Student: The target is the bacterial divalent-cation tolerance protein CutA: MKRQGSGGTRTGQRRRAIVVLVTAASERQADRIGRALVKSELAACVNILPGARSIFRWEGKLSQEREVLLIVKSRADLFGRLAAEVKRLHSYQVPEVIAVPISHGTADYLAWIQKTTHK

The starting design is a 93-residue minibinder: SEAERRDRELQRQAQQAINQASDLKNFVQNNDLTAAEIAEAEARMQEIKKEFHKAKSKIKDERAAKRLFREFLDVQMDVLDGLEEKAEAVARQ

Predicted starting complex, target first:
Amino acid sequence: MKRQGSGGTRTGQRRRAIVVLVTAASERQADRIGRALVKSELAACVNILPGARSIFRWEGKLSQEREVLLIVKSRADLFGRLAAEVKRLHSYQVPEVIAVPISHGTADYLAWIQKTTHK
Amino acid sequence: SEAERRDRELQRQAQQAINQASDLKNFVQNNDLTAAEIAEAEARMQEIKKEFHKAKSKIKDERAAKRLFREFLDVQMDVLDGLEEKAEAVARQ
């Protein structure tokens, strides 16, 4: 029984803690999204960082927008519902919702993420 | 020019979607809503958002498009806040 086809690492990744990055068009929108995610237990914690400057190419033109960054702590198996809730609340048609796994965290904090999010 | 007339028509279409959202905001704020009416209003807001972006994405006057988006953002947030308040009221019943 080896890690290629076995066990714990594959099964455990469904509930793996993740960080989700979301950009919002305003602090009001960020607050509403953050509150909704925590109240629904789709996120354990949301940090809201105003003052993001987003630079991107859109339709062949260089564009810049002022945005607000949300740093969301959650679980991989909740990502689909989390992303749907963000899309529902967002003013953009295609909002930025992307995630990375938490590779390392203190045991107490990782346990708190599991305890605080939807069972 | 023809291009300018088309752009003004697109701006009017985006404004119409904003006005529909404002009407929805007033309806939500001024009425007690059932759970079914809350769900219908949420679906209506999503349709209005689609209509807004259909027009806004084609507007070439970038300054006008940004102004319209800020207006839409504000009214959408008012609708969603109102719906949250009405949903909480239904839950307390």

Where do they meet?

Tutor: The binder's second and third helices face the target's Arg28 and Arg32, its loop around Ser91, and a strand carrying Glu65. Structures and outcomes here are likely but unverified predictions, not measurements. Each step changes the reference, the best binder so far.

Student: Binder Phe69, in helix 3, rests on target Ala25, Ser91 and Tyr92. What does F69H do to the complex's strength?

Tutor: Nothing notable is predicted. Histidine keeps the Ser91 and Tyr92 packing and hydrogen-bonds to Ser91, perhaps offsetting the lost Ala25 contact.

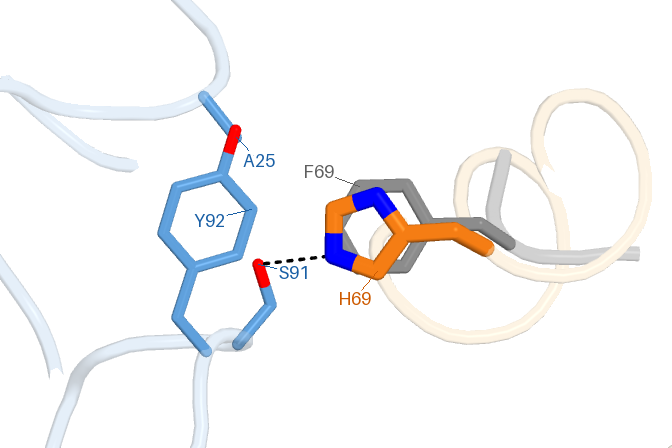
F69H by Ala25, Ser91 and Tyr92, with the old side chain gray, the new orange and target residues blue. Only one of the repeated predictions is pictured each time, with dashes for its possible hydrogen bonds; the description keeps to bonds found in a majority of the models.

Student: Lys49, in helix 2, hydrogen-bonds to the target backbone at Lys87 and His90. Does K49W make a better binder?

Tutor: No, a far worse one is predicted, with no reliable docking. A bulky ring probably cannot replace a slender amine reaching backbone carbonyls.

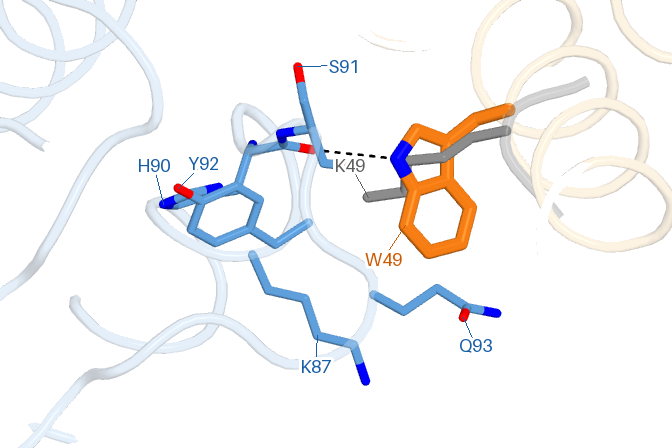
K49W near target Lys87 and His90.

Student: Imagine F69Q, removing the ring against the target's Ala25, Ser91 and Tyr92. How would affinity compare?

Tutor: Comparable, in the model. Glutamine lies against Tyr92 and bonds to Ser91's backbone, so a ring seems optional.

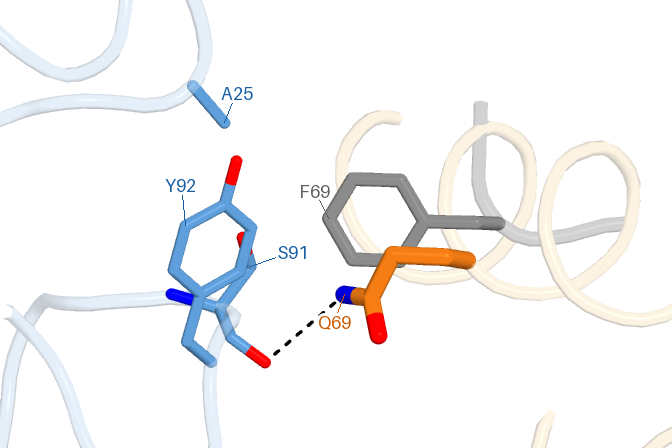
F69Q by target Ala25, Ser91 and Tyr92.

Student: Lys50, in helix 2, only grazes target Gln93. What does K50S do?

Tutor: Predicted strength hardly moves. Serine also just grazes Gln93, suggesting a peripheral position.

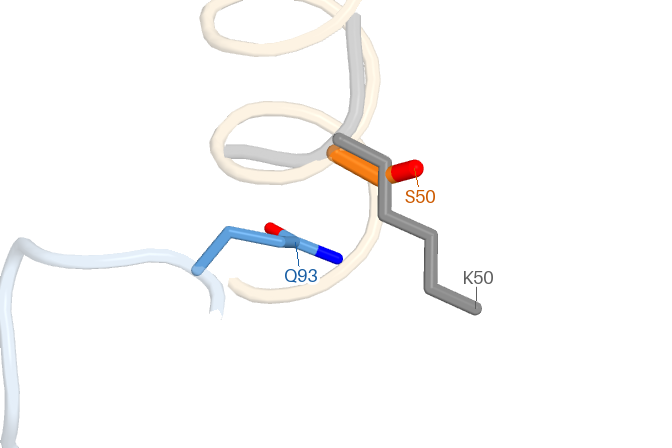
K50S beside target Gln93.

Student: Glu62, in helix 3, forms a salt bridge with target Lys61. Is E62Q an improvement?

Tutor: No, it's predicted to be no different. Glutamine holds no lasting contact, so that bridge apparently matters little.

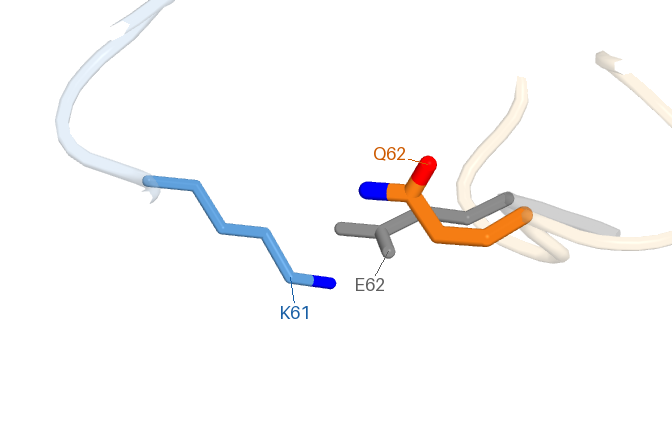
E62Q beside target Lys61.

Student: Take K49I/E62Q/F69M/D81F. It alters three of those contacts, plus helix 3's Asp81, which pairs with target Arg28 and Arg32. How would affinity compare?

Tutor: Far lower, by prediction, with no convincing placement. Losing the lysine's bonds or the aspartate's charge could explain it, but neither is isolated.

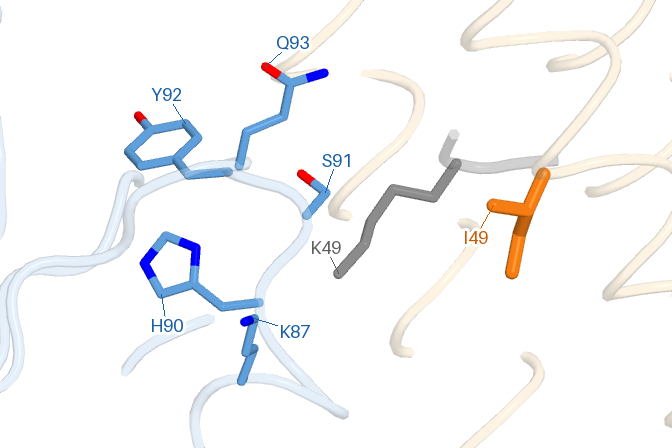
K49I near target Lys87 and His90.

Student: Asp78, in helix 3, also pairs with target Arg28. What does D78P do to the complex?

Tutor: It greatly weakens the modelled complex. Proline touches Arg28 without the salt bridge, and probably distorts the helix.

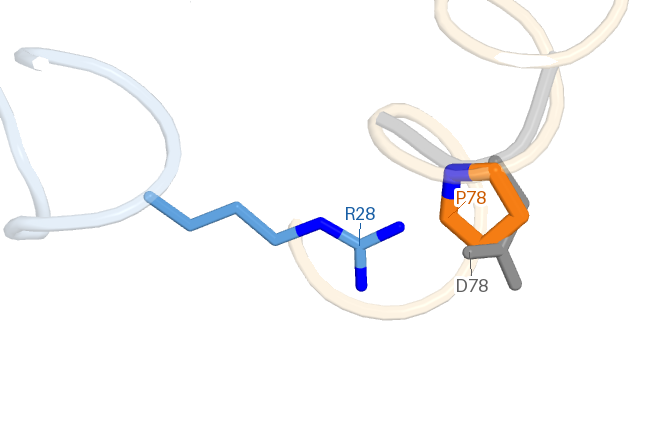
D78P beside target Arg28.

Student: Its neighbor Met77 lies against target Arg28 and Gln29. Does M77E improve the binder?

Tutor: Yes, the prediction is better, and this becomes the reference. Glutamate keeps that packing and adds a salt bridge and backbone hydrogen bond with target Arg32. Its charge likely suits this arginine-rich patch.

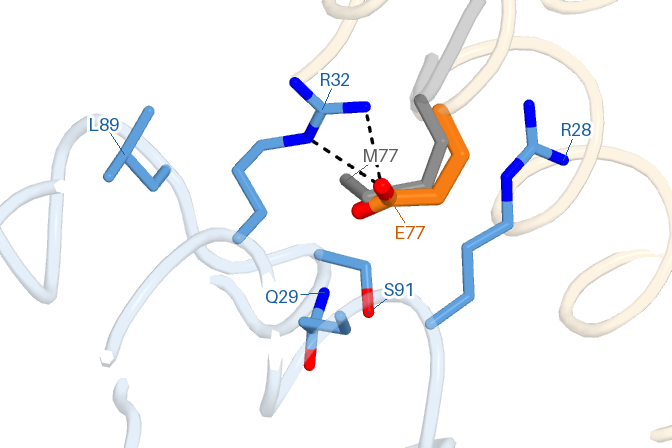
M77E among target Arg28, Gln29 and Arg32.

Student: Consider E9R/D32E/E62R/K66R. Binder positions 9 and 32 make no lasting contact, Glu62 now meets target Trp58 and Ser63, and Lys66, in helix 3, pairs with target Glu65. How would affinity compare?

Tutor: Roughly unchanged, in the model. Arg62 bonds to target Ser63 and Leu62's backbone, while Arg66 only brushes Glu65. This edge seems tolerant.

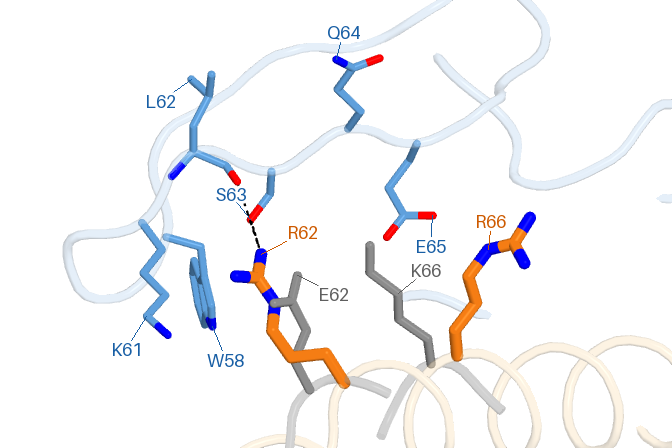
E62R/K66R near target Trp58, Leu62, Ser63 and Glu65.

Student: Glu77 sits against target Arg28, Gln29 and Arg32. What does E77W do?

Tutor: Predicted binding weakens sharply, with no dependable docking. Uncharged methionine was tolerated, so bulk is a likely problem beyond the lost charge.

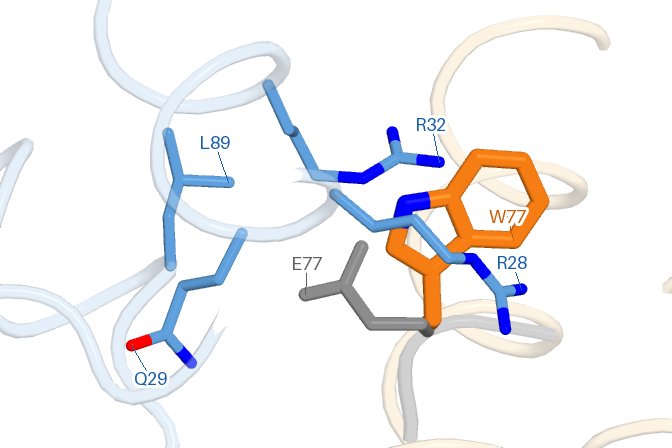
E77W among target Arg28, Gln29 and Arg32.

Student: Does T34S/K56F/F69H/D74E make a better binder? Thr34, in a loop, and Lys56, in helix 2, hold no contacts. Phe69 lies on the target's Ala25, Ser91 and Tyr92, and Asp74, in helix 3, skims its Arg28.

Tutor: Yes, by prediction, and all four changes enter the reference. Glu74 forms a salt bridge with Arg28, plausibly through its longer reach, and His69 bonds to Ser91. Phe56 brushes target Trp58 and Tyr92, while Ser34 stays clear. Binder Lys60 and Ala65 also gain contacts with Trp58. F69H alone was neutral earlier, and no single change can take the credit.

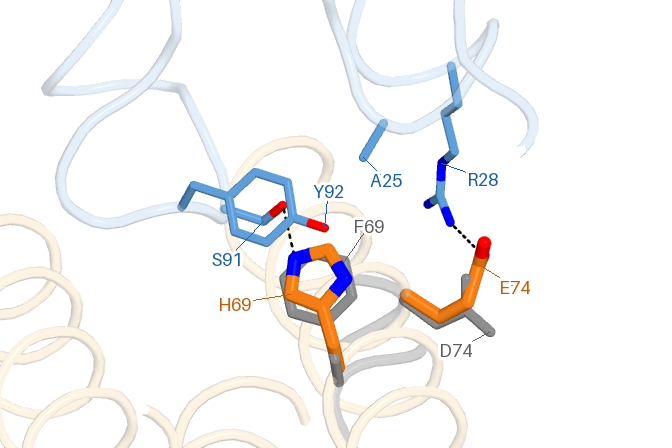
F69H/D74E near target Ala25, Arg28, Ser91 and Tyr92.

Student: Leu73, in helix 3, nestles against target Ala25, Gln29 and Ser91. How would affinity compare with L73H?

Tutor: Lower than the reference, in the model. Histidine gains hydrogen bonds to target Ser26 and Ser91, but binder His69 loses its own to Ser91, and binder His53 and Lys60 lose bonds too. Nonpolar leucine may simply fit better.

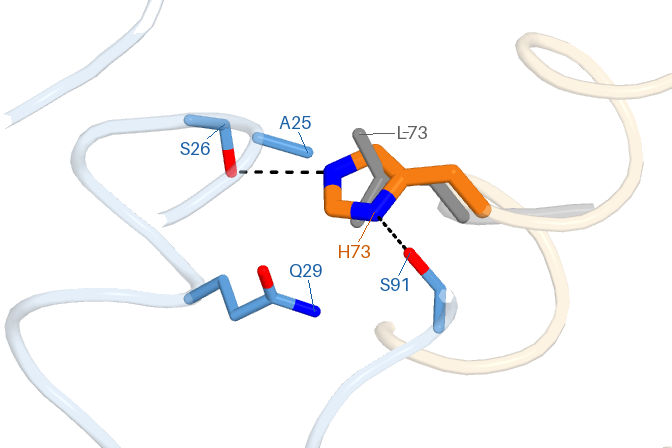
L73H among target Ala25, Ser26, Gln29 and Ser91.

Student: K49Y/K50G/L73F/E74D alters Lys49's backbone bonds, Lys50's glancing contact, Leu73's packing and Glu74's bridge to target Arg28. What happens to the complex?

Tutor: It is predicted to be much weaker, with no reliable arrangement. A ring at 49 recalls K49W, and glycine may loosen helix 2, but the causes cannot be separated.

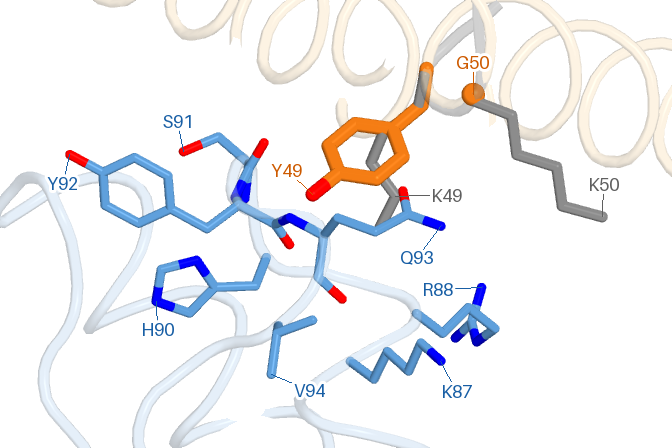
K49Y/K50G, laid onto the earlier design's pose, near target Lys87, His90 and Gln93.

Student: Does K60L/K66D/F72W/E77D improve the binder? Loop residue Lys60 holds target Trp58 and Glu59, Lys66 holds target Ser63, Gln64 and Glu65, Phe72 in helix 3 rests on target Ser91, and Glu77 pairs with target Arg32.

Tutor: No, it's predicted to be far worse. Trp72 bonds to Ser91's backbone and Asp77 still pairs with Arg32, but Leu60 and Asp66 lose hold. Removing both lysines opposite the target's glutamates may contribute.

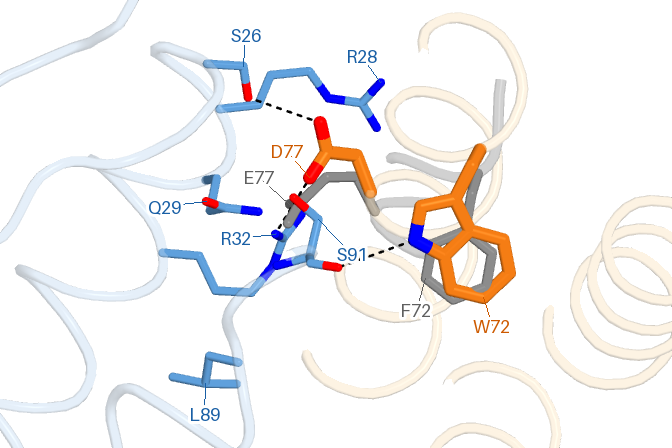
E77D/F72W near target Arg28, Arg32 and Ser91.

Student: Imagine Q46R/K49R/F72W/L73N. Gln46, in helix 2, bonds to target Arg88's backbone, while Lys49, Phe72 and Leu73 all contact the target's loop around Ser91. How would affinity compare?

Tutor: Much lower, as computed. Arg46 loses contact, Arg49 bonds to the backbone of target His90 and Tyr92, and Trp72 and Asn73 both bond to Ser91. These new bonds may not repay the lost packing and Arg88 bond, though no one change is singled out.

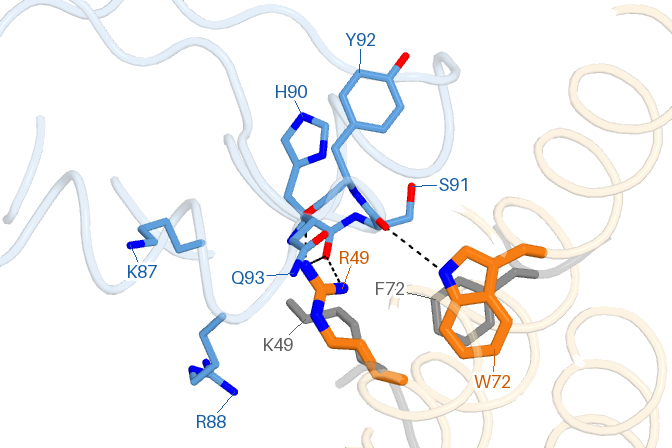
K49R/F72W near target His90, Ser91 and Tyr92.

Student: Ser57, in helix 2, has no lasting target contact. What does S57K do?

Tutor: Nothing notable is predicted. Lysine merely brushes target Gln93, probably too lightly to matter.

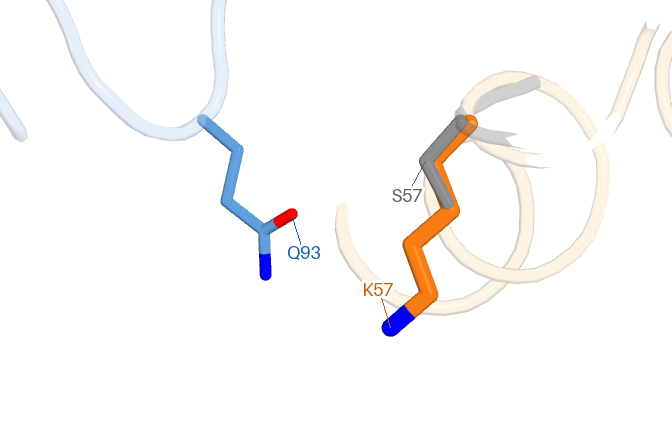
S57K beside target Gln93.

Student: Does K50P/I59V/A65G/K66R make a better binder? Lys50 grazes target Gln93, loop residue Ile59 grazes target Trp58, Ala65 in helix 3 rests on Trp58, and Lys66 holds target Ser63, Gln64 and Glu65.

Tutor: No, a far worse one is predicted. Pro50 and Val59 still make glancing contact, Gly65 leaves Trp58, and Arg66 keeps Gln64 and Glu65. Serine at 50 and arginine at 66 were tolerated earlier, so I suspect proline and glycine unsettle the helices.

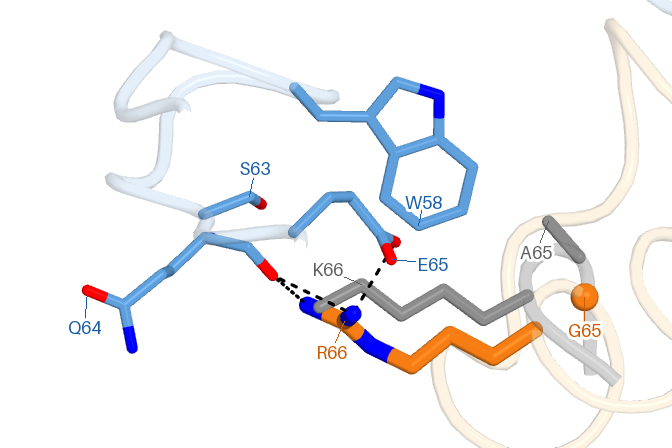
K66R/A65G near target Trp58, Ser63, Gln64 and Glu65.

Student: Which design is best overall?

Tutor: The one carrying T34S/K56F/F69H/D74E/M77E, predicted to be far better than the start, with a confidently modelled interface: SEAERRDRELQRQAQQAINQASDLKNFVQNNDLSAAEIAEAEARMQEIKKEFHKAFSKIKDERAAKRLHREFLEVQEDVLDGLEEKAEAVARQ

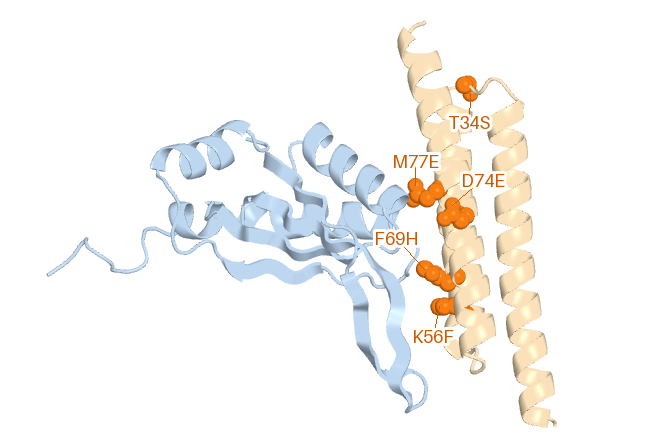
The final complex, target pale blue and binder pale orange, with side chains that differ from the start as orange spheres.

Student: So what does this target want?

Tutor: The predictions favor an acidic face on helix 3, with the binder's Glu74, Glu77, Asp78, Asp81 and Glu84 meeting target Arg28, Arg32 and Arg35. Glu77 has the clearest support. Against the target's Ser91 loop, they favor slender Lys49 for backbone bonds and nonpolar Leu73 for packing, while position 69 accepts phenylalanine, histidine or glutamine. Binder Gln46, Phe72, and the lysines at 60 and 66 facing target glutamates look worth keeping, though they were changed only in groups. Positions 50, 57 and 62 have some freedom.

The predictions disfavor bulky rings at 49 and 77, histidine at 73, and proline, possibly glycine too, within the contacting helices.